# Substitutions in a minibinder against a DUF4178 domain-containing protein

A tryptophan in a loop stands out among the polar and charged residues of this site on a DUF4178 domain-containing protein from Verrucomicrobiaceae. A 64-residue minibinder faces the site with its third and fourth helices. None of the binders here has been made or assayed, and all structures and outcomes are computed.

Target sequence: MLAQEMKEHFTFGSDIRLVADGHELDLHNNYDFQGVDYSVRDRSVILRWQRGGGDWVPKEIPSEVELRYDGVERFEFHRRDPEMPFTEDDCLASSGYWTDEDRGGGILVMPAAPEPGWLRAFQFQSGAVILIQAQEGHAAIKR

Starting binder: MTLLEQLKEEHKEEFEELLKIENPWKKMIKMFKILRDFSRENGLPPFEYEELRAAVEEYLEENQ

Modelled complex:
């Protein structure tokens, strides 16, 4: 039995490409991270992205993307590198699973399925890291 | 000229600095910054961006 295995109802086709509900979305180049909401009472974490405004961004892609985790057992926010410009805060660098807690640096991997105890990790261009262990994760994509 | 050759010319100093980074996390962050900046400057469609990223990753692996 895979107790503590997180069941995510989406995948990342690469460390930046979210695959959900028939969409493949480049969260690094085409979306701006808006923030994270952690609710202790609801045991939930919600991450939100909005379609970016740059000339390189296709206009027909969905306007908003949310990833919602329920049954949250562990939520960590590792602070940004203080030397990075604040303009880097809304740029997702990579997503994967955090596998090397003992070394303090974390190594993201992209397996077909995570092993029990692995944390979903979102790493930002600012150096900030969000780590999540939860029962389930869902994507919500809005036009 | 390939996209990788163009990137190396347009961002020569940053790319040379990238090759010297030992910390894997910091190296990945720098790589993504260079790729993002190049893609924005050149209007790369997603397919070309992914091709370029793969070429950079292969180059980094070969030059470690």
């Amino acid at each position: 039995m895979l107790a503590q295995e997180m069941k995510e109802h989406f995948t990342f086709g690469s460390d930046i490409r979210l695959v959900a509900d028939g969409h493949e979305l480049d969260l690094h180049n085409n979306y701006d991270f808006q923030g994270v909401d952690y609710s202790v009472r609801d045991r939930s974490v919600i991450l939100r992205w909005q379609r970016g405004g740059g000339d390189w961004v296709p206009k027909e892609i969905p306007s908003e993307v949310e990833l919602r985790y329920d049954g949250v057992e562990r939520f960590e926010f590792h602070r940004r590198d203080p030397e990075m410009p604040f303009t880097e805060d809304d740029c997702l660098a990579s997503s994967g699973y955090w596998t090397d807690e003992d070394r303090g640096g974390g190594i993201l991997v992209m397996p077909a399925a995570p092993e029990p105890g692995w944390l979903r990790a979102f790493q930002f261009q600012s150096g900030a890291v969000i780590l999540i262990q939860a029962q389930e994760g869902h994507a919500a994509i809005k036009r | 000229m390939t996209l990788l050759e163009q990137l190396k010319e347009e961002h020569k100093e940053e790319f040379e600095e990238l090759l010297k980074i030992e910390n894997p996390w910091k190296k990945m962050i720098k790589m993504f910054k260079i790729l993002r900046d190049f893609s924005r400057e050149n209007g790369l469609p997603p397919f070309e961006y992914e091709e370029l990223r793969a070429a950079v990753e292969e180059y980094l692996e070969e030059n470690q």

Each round makes one substitution in the parent sequence, meaning the best binder up to that point.

## Round 1: W25Q

Binder W25, in helix 3, rests against target Q123 and G127. The W25Q variant shows reduced predicted binding. It has no reliable placement on the target, perhaps because glutamine cannot replace the broad surface of the indole ring.

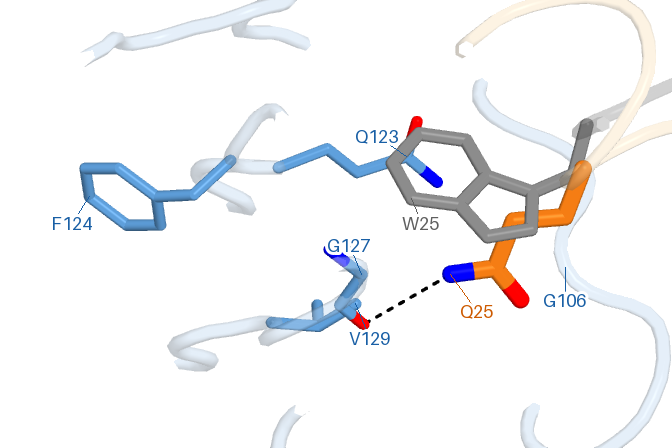
W25Q, with the old side chain in gray, the new one in orange, and target G106, Q123, F124, G127 and V129 in blue. Dashes in these pictures mark polar contacts in a single prediction; the discussion ignores those that don't recur across predictions.

## Round 2: R40Q

Binder R40, also in helix 3, lies against the target's loop tryptophan, W56. Taken on its own, R40Q is predicted to disfavor binding. The bound arrangement becomes uncertain. Arginine can lay its flat, charged end on an aromatic ring, and the shorter, neutral glutamine probably does this less well.

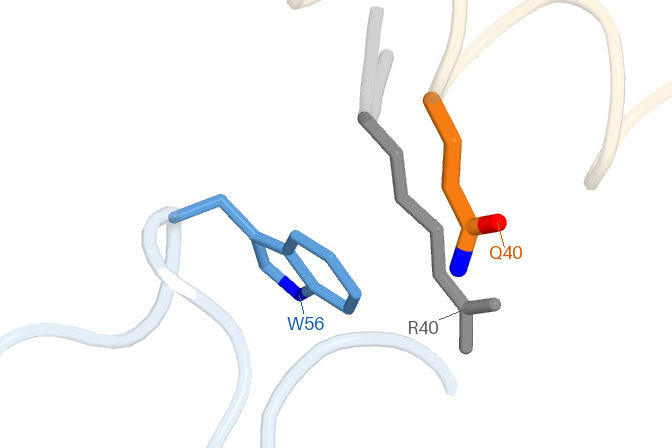
R40Q beside target W56.

## Round 3: M28Y

Binder M28, in helix 3, only grazes target S94 and Q123. Where M28Y is made, predicted affinity slips. No well-defined complex emerges, and a rigid ring may be too bulky for this position.

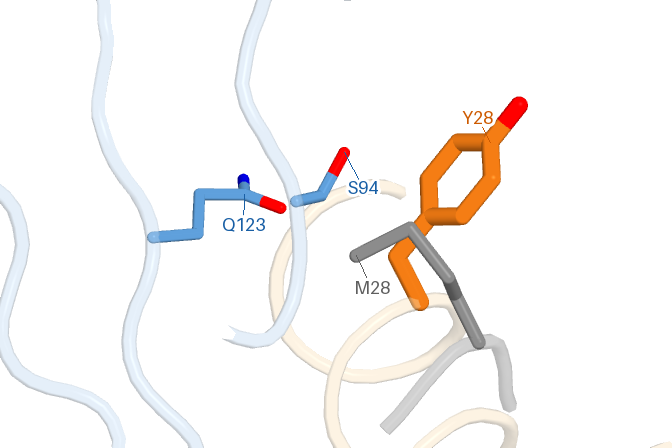
M28Y with target S94 and Q123.

## Round 4: R36K

Binder R36, in helix 3, forms a salt bridge with target E88. If R36K is tested, it is expected to come out behind the parent sequence. The variant has no dependable docking position even though lysine keeps the charge, which suggests that arginine's reach or forked end matters too.

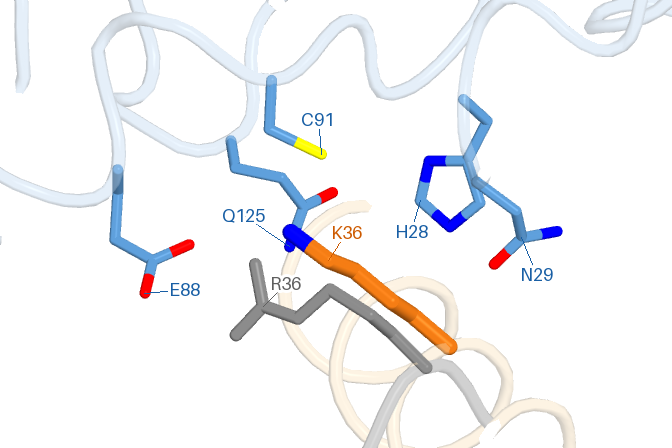
R36K among target H28, N29, E88, C91 and Q125.

## Round 5: R36H

Histidine now replaces the same binder arginine, the partner of target E88. The computed verdict on R36H is detrimental. The complex is poorly defined, plausibly because histidine is short and mostly uncharged at neutral pH.

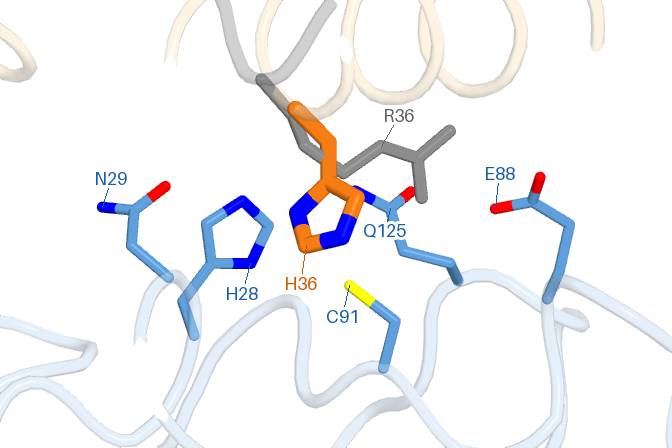
R36H among target H28, N29, E88, C91 and Q125.

## Round 6: P45F

Binder P45 sits in the loop before helix 4 and makes no lasting contact with the target. The P45F variant shows weaker predicted binding. It cannot be placed reliably, so contacts do not explain the loss, although proline may help shape the turn.

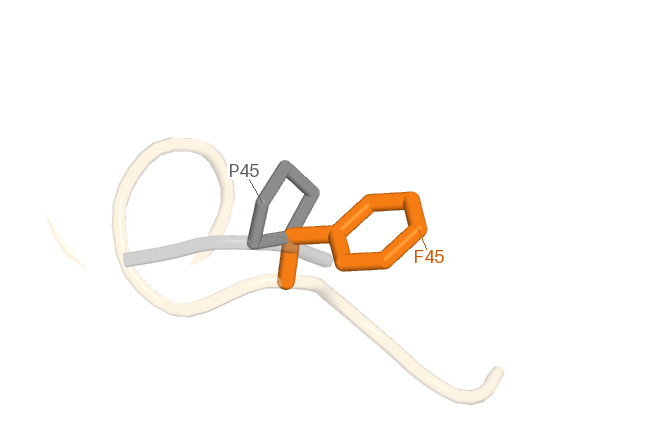
P45F, with no target residue near enough to be drawn.

## Round 7: E50R

Binder E50, in helix 4, forms a salt bridge with target R17. By itself, E50R appears to disfavor modelled binding. No trustworthy arrangement results, probably because the substitution turns an attraction into a repulsion between two arginines.

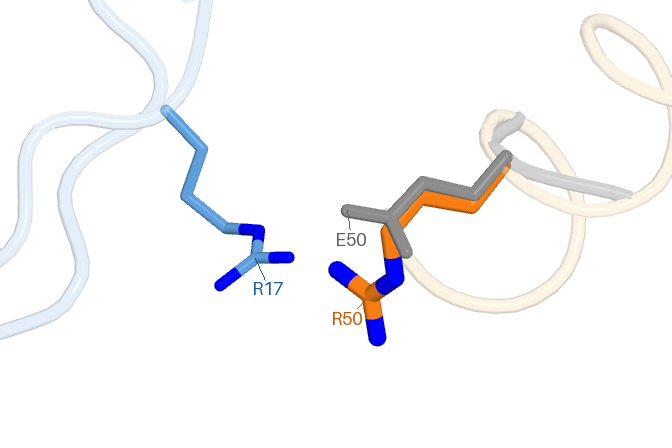
E50R overlaid on the parent's pose, beside target R17.

## Round 8: W25R

Arginine takes the place of binder W25, which lies against target Q123 and G127. With W25R, computed affinity falls. As with glutamine, the binder's position becomes uncertain, suggesting that a polar side chain, even a long one, is a poor stand-in for the ring.

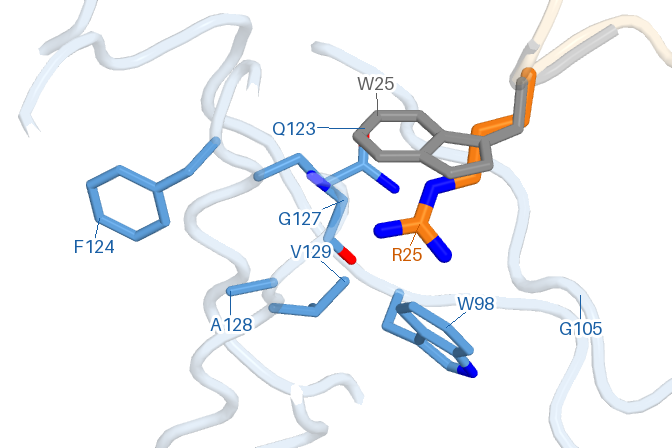
W25R overlaid on the parent's pose, with target residues including W98, Q123, F124 and G127.

## Round 9: R36Q

This substitution puts a neutral amide where binder R36 pairs with target E88. In a test, R36Q is expected to trail the parent sequence. It yields no clear binding mode, consistent with a need for the salt bridge.

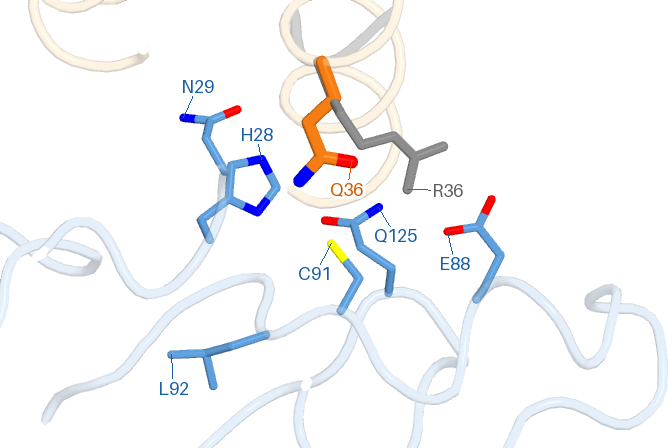
R36Q overlaid on the parent's pose, with target residues including H28, N29, E88 and Q125.

## Round 10: P46L

Binder P46, at the start of helix 4, has no persistent target contact. The P46L variant is computed to be beneficial, and the substitution is carried forward. L46 settles against R17 and D26 in the target's strands. Leucine probably reaches the nonpolar stems of these charged side chains, which the compact proline cannot.

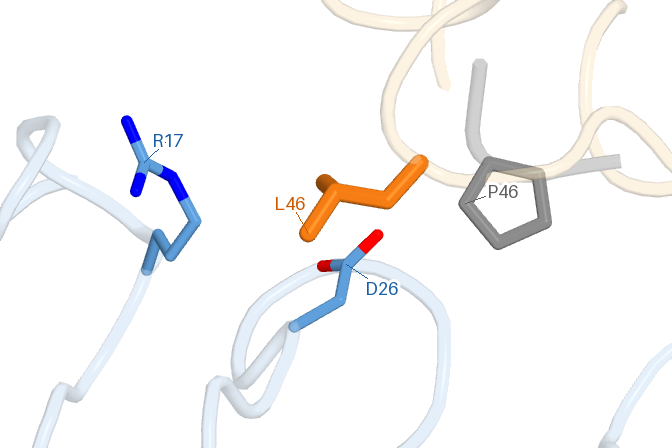
P46L with target R17 and D26.

## Round 11: M28Q

In the new parent sequence, binder M28 has no consistent contact with the target. Taken on its own, M28Q is predicted to favor binding, and it is kept. Q28 only brushes target Q123, too little to explain the gain. A flexible polar side chain may suit this spot better than methionine or the bulky tyrosine tried earlier.

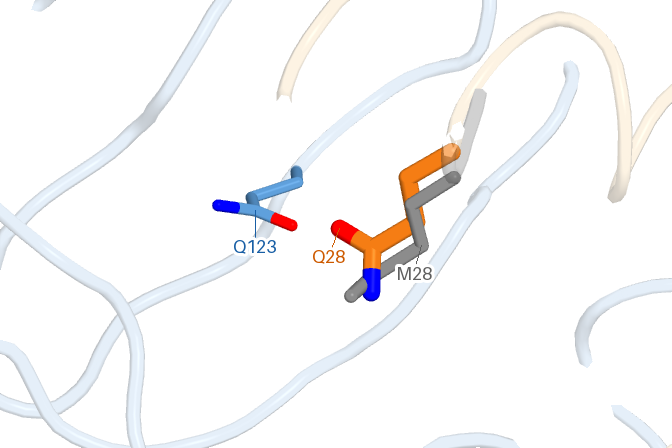
M28Q beside target Q123.

## Round 12: L46Y

Binder L46 lies against target R17 and D26. Where L46Y is made, predicted affinity drops sharply. Y46 still touches target R17 and adds a hydrogen bond to it, but no longer rests on D26. Binder Y49 also loses its packing against target H28, and binder E50 its hydrogen bond to target S14. The larger ring seems to unseat helix 4, at a cost the new bond does not repay.

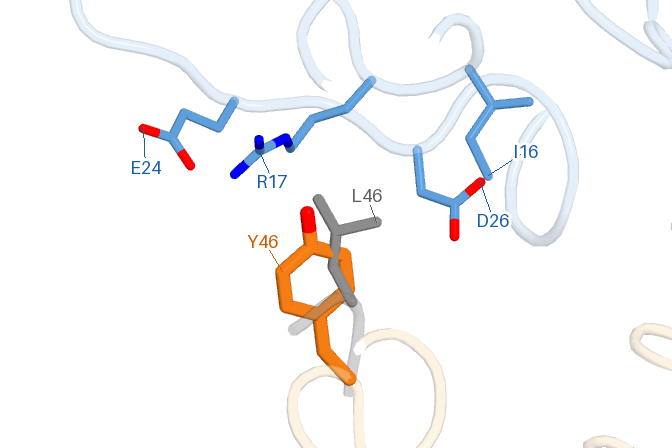
L46Y with target I16, R17, E24 and D26.

## Round 13: R40L

Binder R40 now hydrogen-bonds to the backbone of target H28 and N29 while leaning on W56. If tested, R40L is expected to fall far behind the parent sequence. The variant finds no reliable placement. Leucine's side chain cannot form hydrogen bonds, and a hydrophobic group alone appears insufficient here.

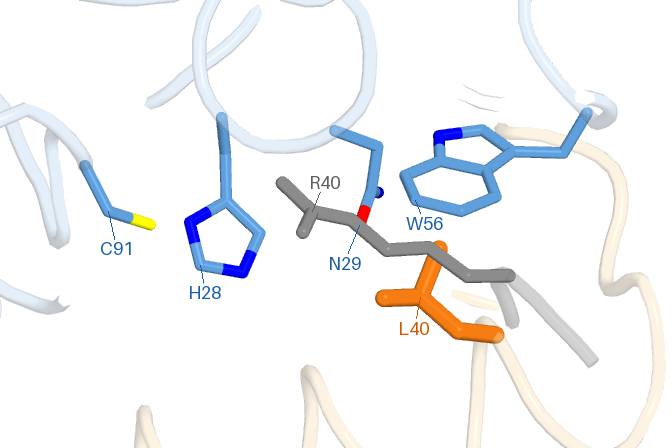
R40L with target H28, N29, W56 and C91.

## Round 14: M31K

Binder M31, in helix 3, makes no sustained contact with the target. The computed verdict on M31K is strongly beneficial, and it joins the parent sequence.

K31 does not engage the target either, but contacts change elsewhere. Binder R40 gains a hydrogen bond to target N29, and binder E50 and R53 come to rest on target S14 and I16, respectively. Binder Y49 loses its contact with target N29. The effect appears indirect, perhaps a shift in how the helices sit, and the contacts do not reveal its cause.

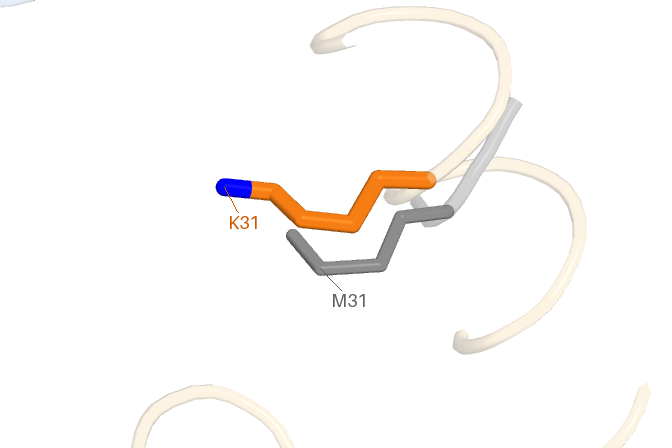
M31K, with no target residue near enough to be drawn.

## Round 15: R40N

In this parent sequence, binder R40 lies on target W56 and hydrogen-bonds to target N29 and the H28 backbone. The R40N variant shows greatly reduced predicted binding. N40 touches and hydrogen-bonds to target W56 but lacks the bonds to H28 and N29, and binder R53 loses contact with target I16. Engaging the tryptophan is apparently not enough, and asparagine is probably too short to span both loops.

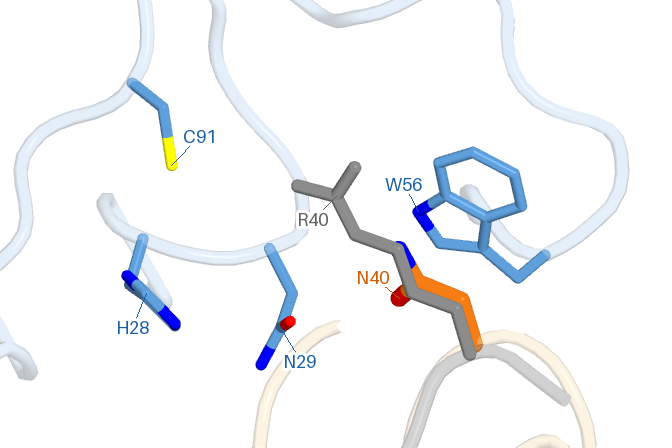
R40N with target H28, N29, W56 and C91.

## Round 16: K33H

Binder K33, in helix 3, makes only glancing contact with target Q125. On its own, K33H is predicted to disfavor binding.

H33 sits against target M84 and E88 and hydrogen-bonds to the Q125 backbone. Binder P24 gains contact with target G105, and binder F32 and R36 with target Q125. However, the hydrogen bonds from the binder's I29 backbone to target Q125 and from binder R40 to the target's H28 backbone disappear, as does the packing of binder E50 on target R17. The lost interactions seem to be worth more than the new ones.

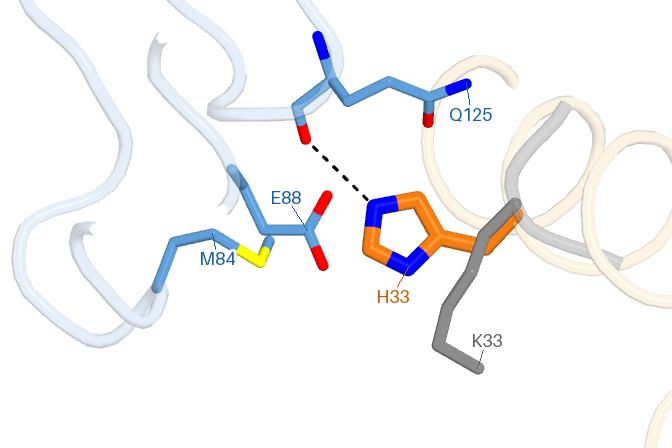
K33H with target M84, E88 and Q125.

## Round 17: R36Q

R36Q returns in a parent sequence whose R36 lies against target H28 as well as pairing with target E88. With this substitution, modelled affinity falls steeply. The complex is again ill defined, suggesting that the gains elsewhere cannot make up for this arginine.

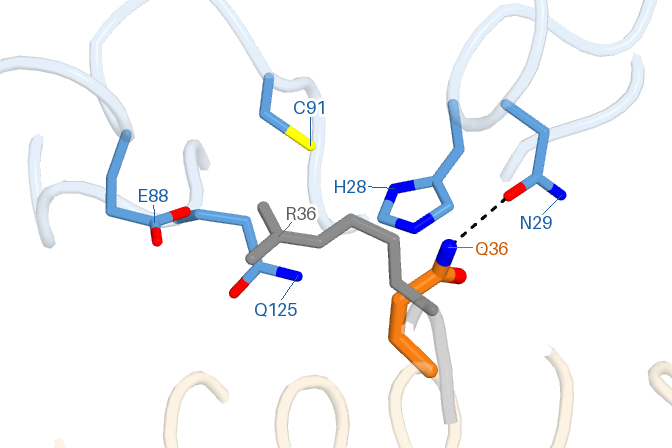
R36Q among target H28, N29, E88, C91 and Q125.

## Round 18: R53S

Binder R53, in helix 4, forms a salt bridge with target D15, touches I16 and hydrogen-bonds to the A93 backbone. If R53S is tested, it is expected to rank below the parent sequence. S53 keeps none of these contacts, presumably for lack of length and charge. Binder F32 picks up target D15 and H28, and binder Y49 regains target N29, but binder R40 loses its hydrogen bonds to target H28 and N29.

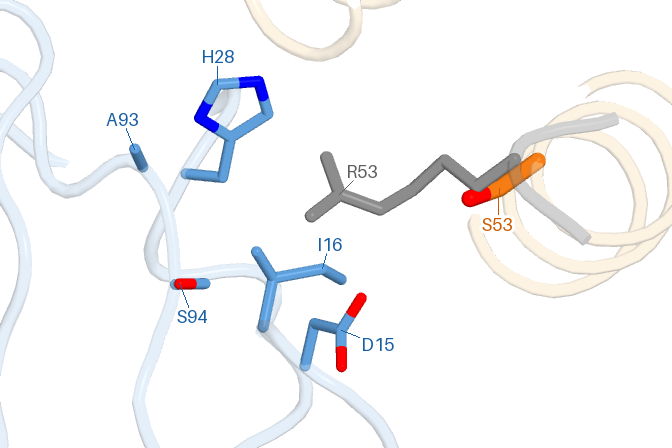
R53S with target D15, I16, H28, A93 and S94.

## Round 19: R36H

Histidine again replaces binder R36, which contacts target H28 and E88. The R36H variant is computed to be strongly detrimental. Like every replacement at this position, it leaves the binder without a dependable placement, which points to a need for both arginine's charge and its shape.

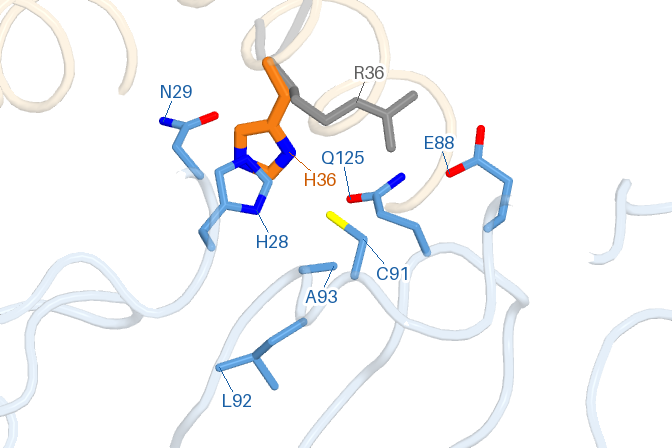
R36H overlaid on the parent's pose, with target residues including H28, N29, E88 and Q125.

## The design with P46L, M28Q and M31K

The best design carries P46L, M28Q and M31K. It is predicted to bind far better than the starting binder, and its interface is modelled with confidence.

Final binder: MTLLEQLKEEHKEEFEELLKIENPWKKQIKKFKILRDFSRENGLPLFEYEELRAAVEEYLEENQ

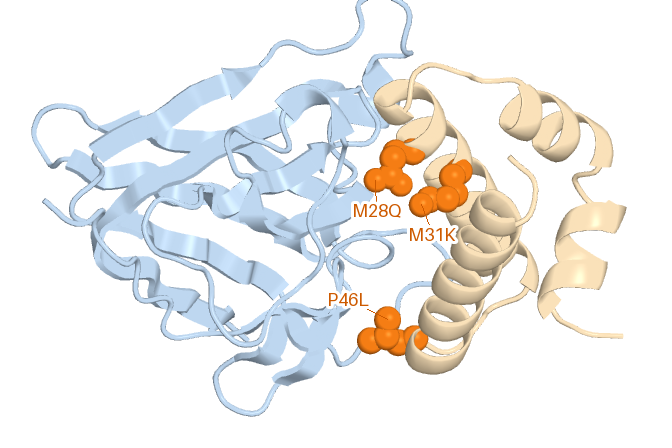
The final complex, with the target in pale blue, the binder in pale orange and the side chains changed by P46L, M28Q and M31K as orange spheres.

## What the target wants from a binder

On binder helix 3, the predictions favor two arginines: R36 for target E88 and H28, and R40 for target W56, H28 and N29. They also prefer tryptophan over polar residues at position 25, which meets target W98 in the final complex. Binder I29 contacts target Q123 and Q125, and binder F32 covers target A93 and S94, though neither is varied here.

On helix 4, they favor complementary charges, with binder E50 facing target R17 and binder R53 facing target D15, and a medium-sized aliphatic residue at position 46. Binder F47 and Y49, also unvaried, add aromatic contacts, the first with target R17 and the second with target I16 and H28.

At binder positions with little or no target contact, the predictions favor glutamine at 28, lysine at 31 and proline at 45. They disfavor shortening the interface arginines, reversing the charge at 50, and introducing the aromatic rings tried at 28, 33, 45 and 46, even where a ring makes new contacts of its own.